# Side-chain changes at an antibody interface with a SnoaL-like domain

The surface covered by the binder ran along a stretch of β-strand in a SnoaL-like domain-containing protein and extended onto a neighbouring helix and loop. The binder was an antibody Fv, and each candidate was made from, and compared with, the best design so far, termed the incumbent. All structures and binding effects, however plausible, were computed rather than measured.

Target sequence: MPRFAHIFEAAADTLNAYYQAVAEVNIDSLMGLWIDEEFVSCICADGSHLHGLDAIRSGLTIQLEAQPVSIEPLDIRVYDSLGTVVYAIAEAHRPADPAAVPSMVFTTYVMVHERGEWKIAHIHASAMPNETASQFAAKMRHGQGALH

Starting design: VH: QVQLQESGPGLVKPSETLSLTCTVSGGSVSIRLVLWGWIRQPPGKGLEWIGSILPSITTNYNPSLKSRVTISVDTSKNQFSLKMNSMTAADTAVYYCARASNYRDEYSFSIVGAPFEYWGQGTLVTVSS VL: QSALTQPPSVSGAPGQRVAISCTGSSADTEAGQVIHWYQQLPRTAPKLLIYGDDKRASGVPDRFSGSQSGTSASLVITGLQPEDEADYFCQSFDIYENKTVFGTGTKVTVL

In silico complex, binder last:
Amino acid sequence: MPRFAHIFEAAADTLNAYYQAVAEVNIDSLMGLWIDEEFVSCICADGSHLHGLDAIRSGLTIQLEAQPVSIEPLDIRVYDSLGTVVYAIAEAHRPADPAAVPSMVFTTYVMVHERGEWKIAHIHASAMPNETASQFAAKMRHGQGALH
Amino acid sequence: QVQLQESGPGLVKPSETLSLTCTVSGGSVSIRLVLWGWIRQPPGKGLEWIGSILPSITTNYNPSLKSRVTISVDTSKNQFSLKMNSMTAADTAVYYCARASNYRDEYSFSIVGAPFEYWGQGTLVTVSS
Amino acid sequence: QSALTQPPSVSGAPGQRVAISCTGSSADTEAGQVIHWYQQLPRTAPKLLIYGDDKRASGVPDRFSGSQSGTSASLVITGLQPEDEADYFCQSFDIYENKTVFGTGTKVTVL
């Protein structure tokens, strides 16, 4: 659908901006990508549940300053409806130290369309256990984005 | 049916920048979640992946070439391009553009690991003084 | 870890079976990768032959098959035909280096 394809292309720009803000540890840019609503939330890879913009800012600041990473998407699924885009992504989180092994993470991004922009409403990240990450590196299994 | 055609100079002097363009017809370069790649083959030798782009999302390069390679997309012209700086004789090769498969219903591989299903004819680039 | 080794050449008479191996070269290889296979006829671009270890691309005859076991994959051609004389390449993705890797290539000769 050409009209929806144009709209969904703009949501990819928000995803890319998120990756760039994480890599730069640019917290102001990162928080600018979230919809300005009380209902936003983040379930982080460390298991923390952050509710609201203040908690998300504080929690992400602590996490990203403690271990700066670049995020590399490895497999992407998109689910969309008018006004909502969901990205389900298998990601490698690569530390700045080139000797460090990347962490493998499943991350879901829920984005909503607001006034010509796509904004993040919710993120759910789940760290892959070592066995799962090794299986993903070896081959894809049936089902979405399963690792080792 | 999607078709790919490489264009650019066949002769490049040492130290100069190679610029190649892949023109896409019978489909869109902006097709969702499809990987586009550049691959080269020195005469009589094997295939070497240069890099791939997932438009608007990510670009990945062969680490051995990363410092001097750029891949980009021009959606208005339905093209994607390769720039490679500091060319040497070792860079003489046939250069191919390609589009990865979008056969995802079976979940047998990741997007970044997808096979290249459509290939251009290839263009020989010779690096010589 | 970033290399896929194939025999440089294999040969067979028409009607025979030939097999081409594709093996990860690193002792640190943690498990087999999903492997794709390409056929490259002389002076032409590569053509996707087998994807996802064992699935034939559209229009590929049943005499071509793929399999994987551990760090090694295999392309098998049964009922070898003169037109199968070509170069064959495997391909995988190295998730840790975030790169696509092609095998060293195998020339199939029909005697």

Residues were numbered sequentially along each chain, not by an antibody scheme, with binder residues labelled heavy or light.

## Heavy CDR3 and the charged part of the strand

Candidate 1 carried heavy R104G, removing a CDR3 arginine that formed a salt bridge with target D75 while lying near the like charge of target R77. Following this change, predicted binding was reduced. The variant could not be placed reliably on the target. In the starting design, the salt bridge may have outweighed the repulsion, or glycine may have left the loop too flexible.

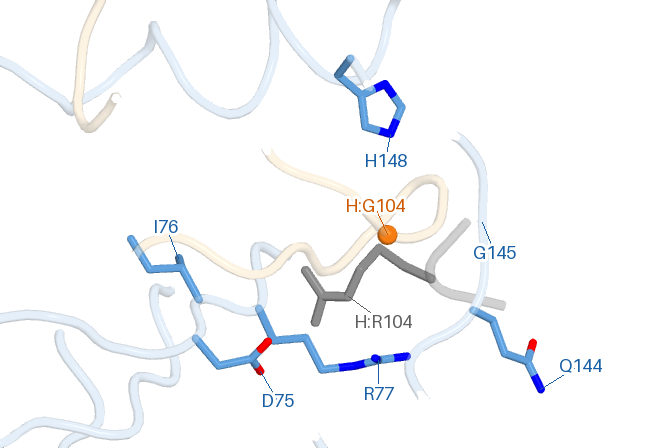
Heavy R104G near target D75, I76 and R77, with the old side chain gray, the new one orange and target residues blue. Dashes in these pictures mark polar contacts in a single prediction; the text goes by what most predictions agree on, which may be fewer bonds.

Candidate 2 combined heavy R104G, again removing the bridge to target D75, with light T29I, at a CDR1 position lacking stable contact. This variant's modelled engagement with the target faded. Its pose was uncertain, and the distant isoleucine apparently could not compensate for the arginine.

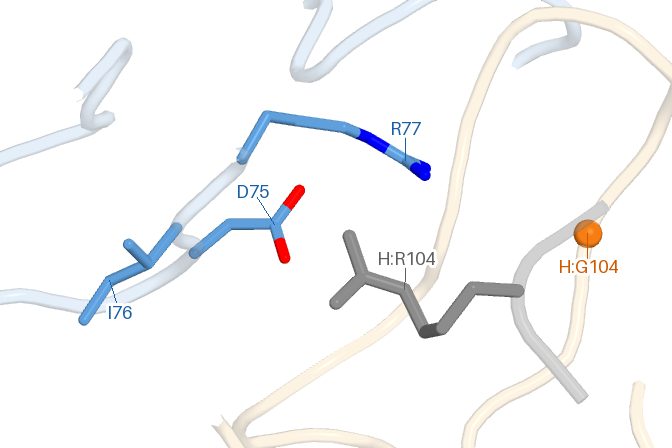
Heavy R104G, overlaid on the earlier design's pose, near target D75, I76 and R77.

Candidate 3 replaced the same bridging arginine through heavy R104Q and added light Y96H. That CDR3 tyrosine had rested against target V101 and made a backbone hydrogen bond to target R94. Next to the incumbent, the variant was predicted to bind far worse. No dependable pose emerged. Glutamine lacked the charge and histidine offered less hydrophobic surface, so either could have contributed.

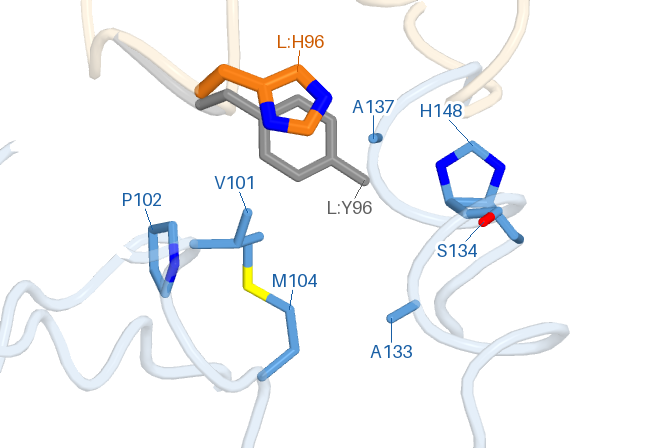
Light Y96H, overlaid on the earlier design's pose, near target V101, P102 and M104.

Candidate 4 introduced heavy S101N at a CDR3 serine with no persistent target contact. Computed binding after the change was weaker. The complex was poorly defined, and the contacts offered no explanation, although the larger side chain might have disturbed the loop's shape.

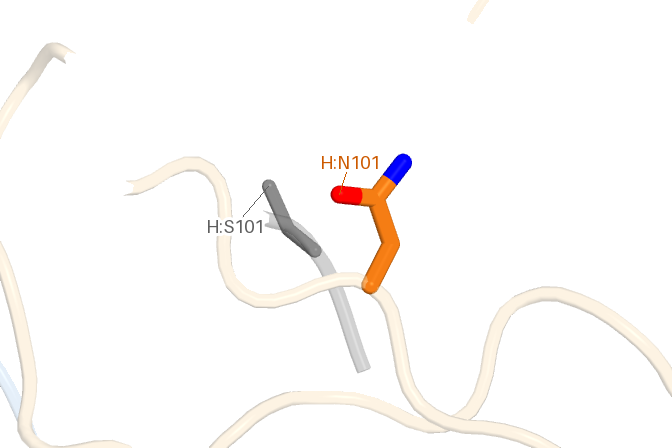
Heavy S101N, with no target residue close enough to be drawn.

Candidate 5 paired heavy R104G with heavy S110N, changing both the arginine that bridged to target D75 and a serine lying against that aspartate. Following these changes, predicted binding was reduced. No reliable pose was obtained. Because heavy R104G alone had also been unfavourable, the asparagine's effect remained unclear.

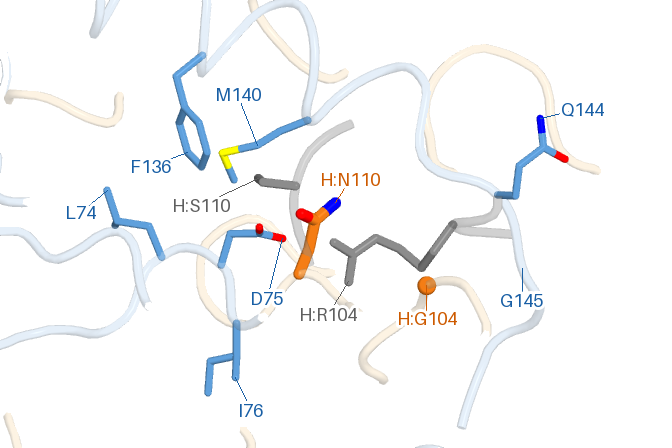
Heavy R104G and S110N near target L74, D75 and I76.

## Heavy CDR3 together with light CDR1

Candidate 6 carried heavy I111V and light G32N. The isoleucine had packed against target D75 and I76, with a backbone hydrogen bond to the former, while the glycine had grazed target A138. The variant's modelled engagement remained roughly steady, and the incumbent was retained. In a shifted pose, the valine still met target D75 and bonded backbone to backbone with target L74. The asparagine brushed target A138 and K139, and heavy Y107 lost its packing against target R77. Gains and losses plausibly cancelled.

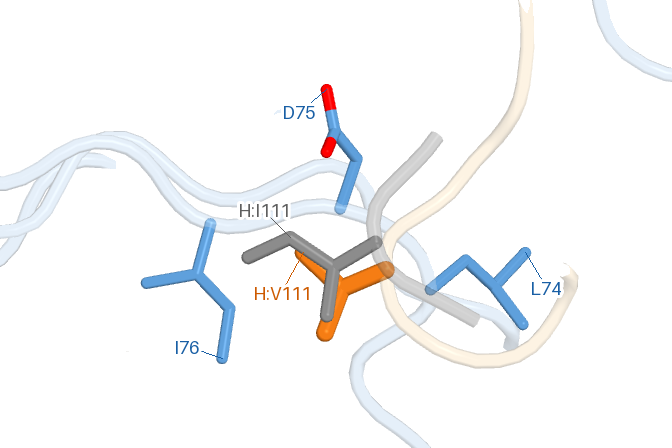
Heavy I111V beside target L74, D75 and I76.

Candidate 7 combined heavy F109I and light V34I, at two positions that had only skimmed target M140. Relative to the incumbent, it was predicted to bind far worse. It had no trustworthy pose, and such marginal contacts did not explain so large a loss. Altered loop packing was possible, but neither change could be singled out.

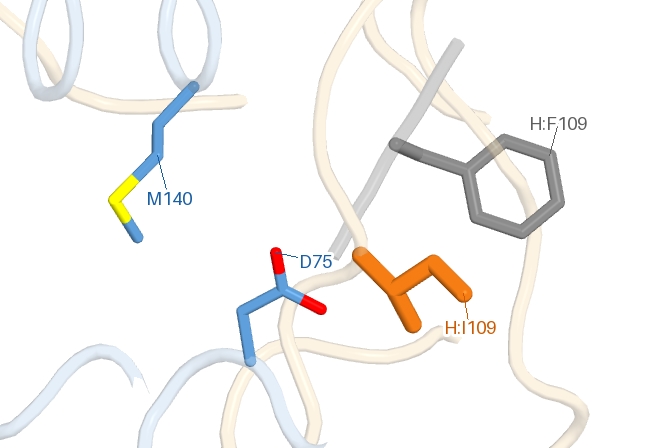
Heavy F109I near target D75 and M140.

Candidate 8 carried heavy P115A, at a proline without steady contact, and light Q33F, at a glutamine that just reached target A137. Predicted binding after these changes was stronger, and the candidate became the incumbent. The alanine made no steady contact and the phenylalanine only grazed target R141, but the pose shifted. Heavy Y107 and F109 gained backbone-to-backbone hydrogen bonds with target V78 and I76, respectively, and heavy S108 replaced heavy Y107 against target R77. Heavy L33 lost its packing against target V78, as did heavy I111 against target I76. Strand-like pairing of heavy CDR3 probably supplied the benefit. Removing proline may have freed the loop to pair, although neither change was tested alone.

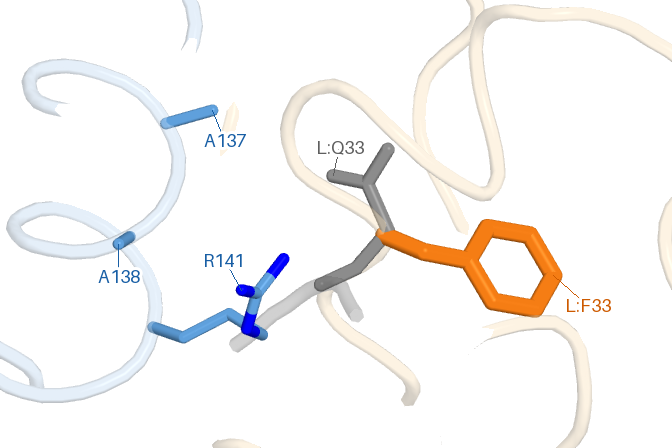
Light Q33F near target A137, A138 and R141.

## The target strand and its flanks

Candidate 9 introduced heavy I57N and light N98Y. The CDR2 isoleucine had packed against target A12 and I76 and made a backbone hydrogen bond to target N16, while the CDR3 asparagine had rested on target E72. Following these changes, predicted binding was greatly reduced. The binder could not be positioned with confidence. A polar residue at a hydrophobic patch, a bulky ring beside the glutamate, or both may have been responsible.

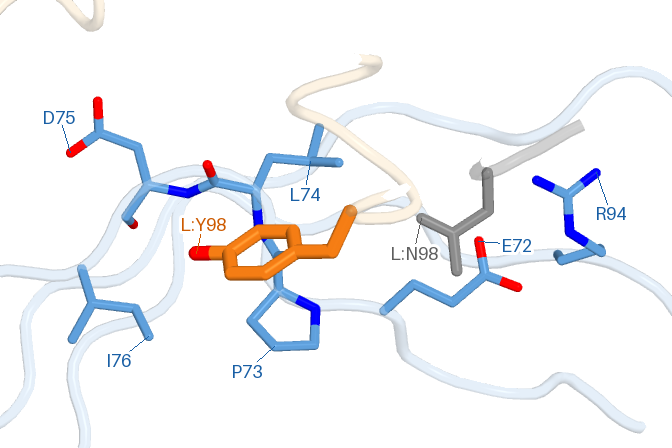
Light N98Y, overlaid on the earlier design's pose, near target E72, L74 and R94.

Candidate 10 carried heavy S108Q, lengthening the serine that lay against target R77. The variant's modelled engagement faded sharply. Nevertheless, the glutamine packed against and hydrogen-bonded to target D75 and R77, and heavy R104 no longer sat near the like charge of target R77. These contacts did not explain the result. Fitting a longer, flexible polar side chain here may have cost more than its bonds returned.

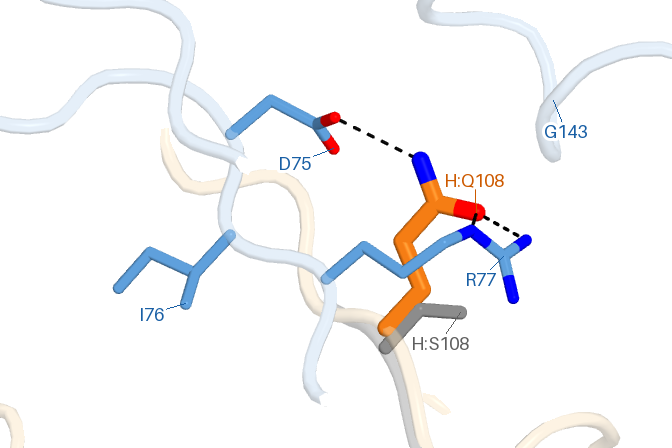
Heavy S108Q beside target D75, I76 and R77.

Candidate 11 made heavy F109I alone, at a residue whose backbone now paired with target I76. Next to the incumbent, this variant was predicted to bind better, and it was carried forward. The backbone bond persisted, heavy L33 regained target V78, and light F33 settled against target F136 and M140. The β-branched isoleucine may have suited the extended backbone and let neighbouring loops close in. The contrast with candidate 7 could have reflected either light V34I or the different parent design.

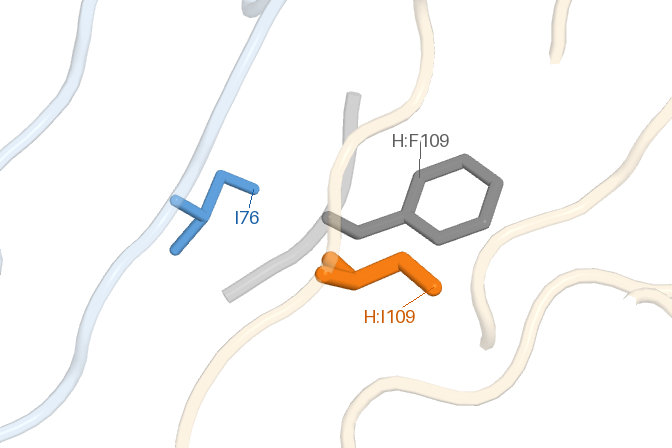
Heavy F109I beside target I76.

## Around the target's C-terminal helix

Candidate 12 carried light F33Y, adding a hydroxyl to the ring that contacted target F136 and M140. Computed binding after the change was weaker. In a shifted pose, the tyrosine instead met target A137 and made a backbone hydrogen bond to target R141. Heavy L33 and R104 gained packing against target F8 and M140, respectively, and heavy S110 hydrogen-bonded to target D75. However, light I95 lost its backbone bond to target R94, and light N98 left target E72. The hydroxyl probably suited the hydrophobic patch poorly and displaced the light chain.

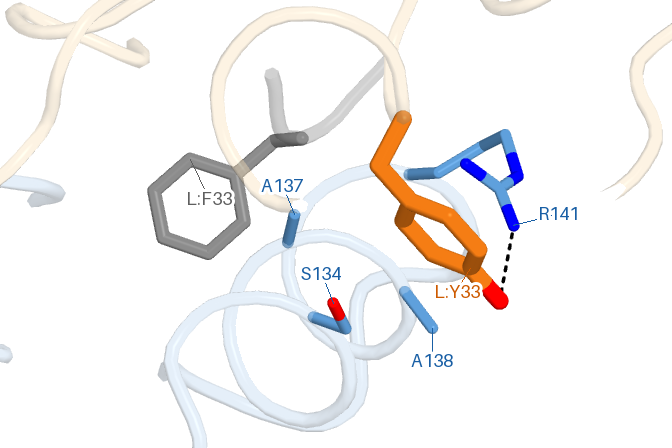
Light F33Y, with the old binder overlaid on the new pose, near target A137, A138 and R141.

Candidate 13 combined heavy R104G, removing the salt bridge to target D75, with light K99A, at a CDR3 lysine without lasting contact. Its modelled engagement remained about steady, and the incumbent stayed. The pose shifted, the glycine grazed target G143, and light F33 exchanged its contact with target M140 for a backbone hydrogen bond to target R141. Backbone pairing may have made the arginine less necessary than in the starting design, although compensation by light K99A could not be excluded.

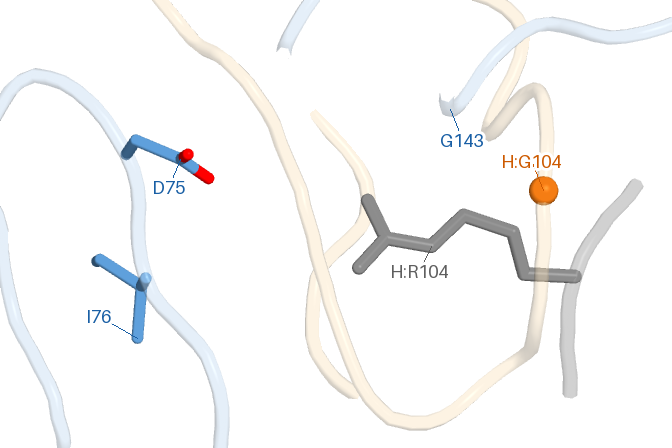
Heavy R104G near target D75, I76 and G143.

Candidate 14 introduced light F33S, removing the ring that lay against target F136 and M140. The variant's predicted engagement fell steeply. No credible pose was found. Serine was presumably too small and polar to cover this patch.

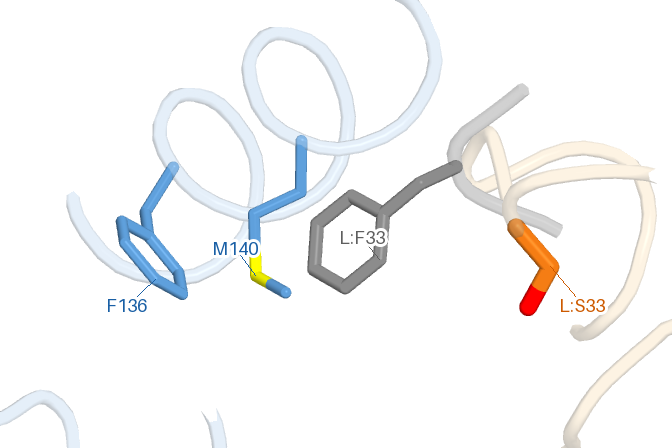
Light F33S near target F136 and M140.

## The complete interface

The best design was candidate 11, which carried heavy F109I, heavy P115A and light Q33F. It was predicted to bind far better than the starting design, with moderate confidence in the modelled interface.

Final design: VH: QVQLQESGPGLVKPSETLSLTCTVSGGSVSIRLVLWGWIRQPPGKGLEWIGSILPSITTNYNPSLKSRVTISVDTSKNQFSLKMNSMTAADTAVYYCARASNYRDEYSISIVGAAFEYWGQGTLVTVSS VL: QSALTQPPSVSGAPGQRVAISCTGSSADTEAGFVIHWYQQLPRTAPKLLIYGDDKRASGVPDRFSGSQSGTSASLVITGLQPEDEADYFCQSFDIYENKTVFGTGTKVTVL

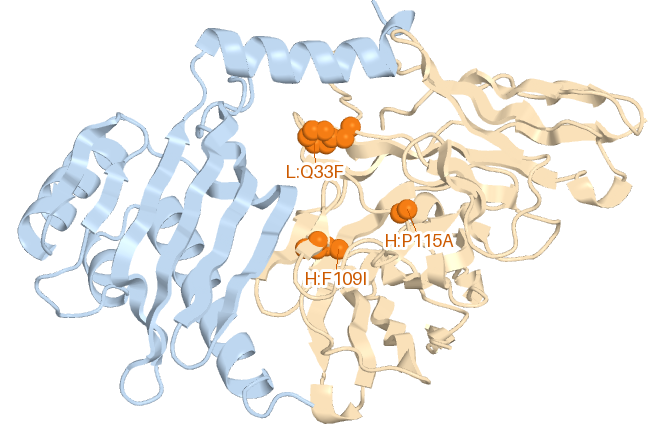
The final complex, with the target pale blue, the binder pale orange and side chains differing from the start shown as orange spheres.

The predictions favoured a heavy CDR3 that paired with the target strand through its backbone: heavy Y107 with target V78, heavy I109 with target I76, and heavy I111 and V112 with target L74. In this arrangement, they preferred a small serine at heavy 108 and a β-branched isoleucine at heavy 109. Alanine at heavy 115 was favoured jointly with light Q33F. Heavy R32, R104 and D105 supplied charges complementary to target D80, D75 and R77, respectively.

On the flanks, the favoured design placed hydrophobic side chains on hydrophobic patches: light F33 on target F136 and M140, heavy I57 on target A12 and I76, light I95 on target L74 and M104, and light Y96 on target V101 and P102. Of these, only light 33 was varied alone, and phenylalanine was preferred.

The predictions argued against tyrosine or serine at light 33, larger amides at heavy 101 and 108, and removal of heavy R104 before the backbone pairing had been extended. Extra side-chain hydrogen bonds did not by themselves ensure stronger predicted binding.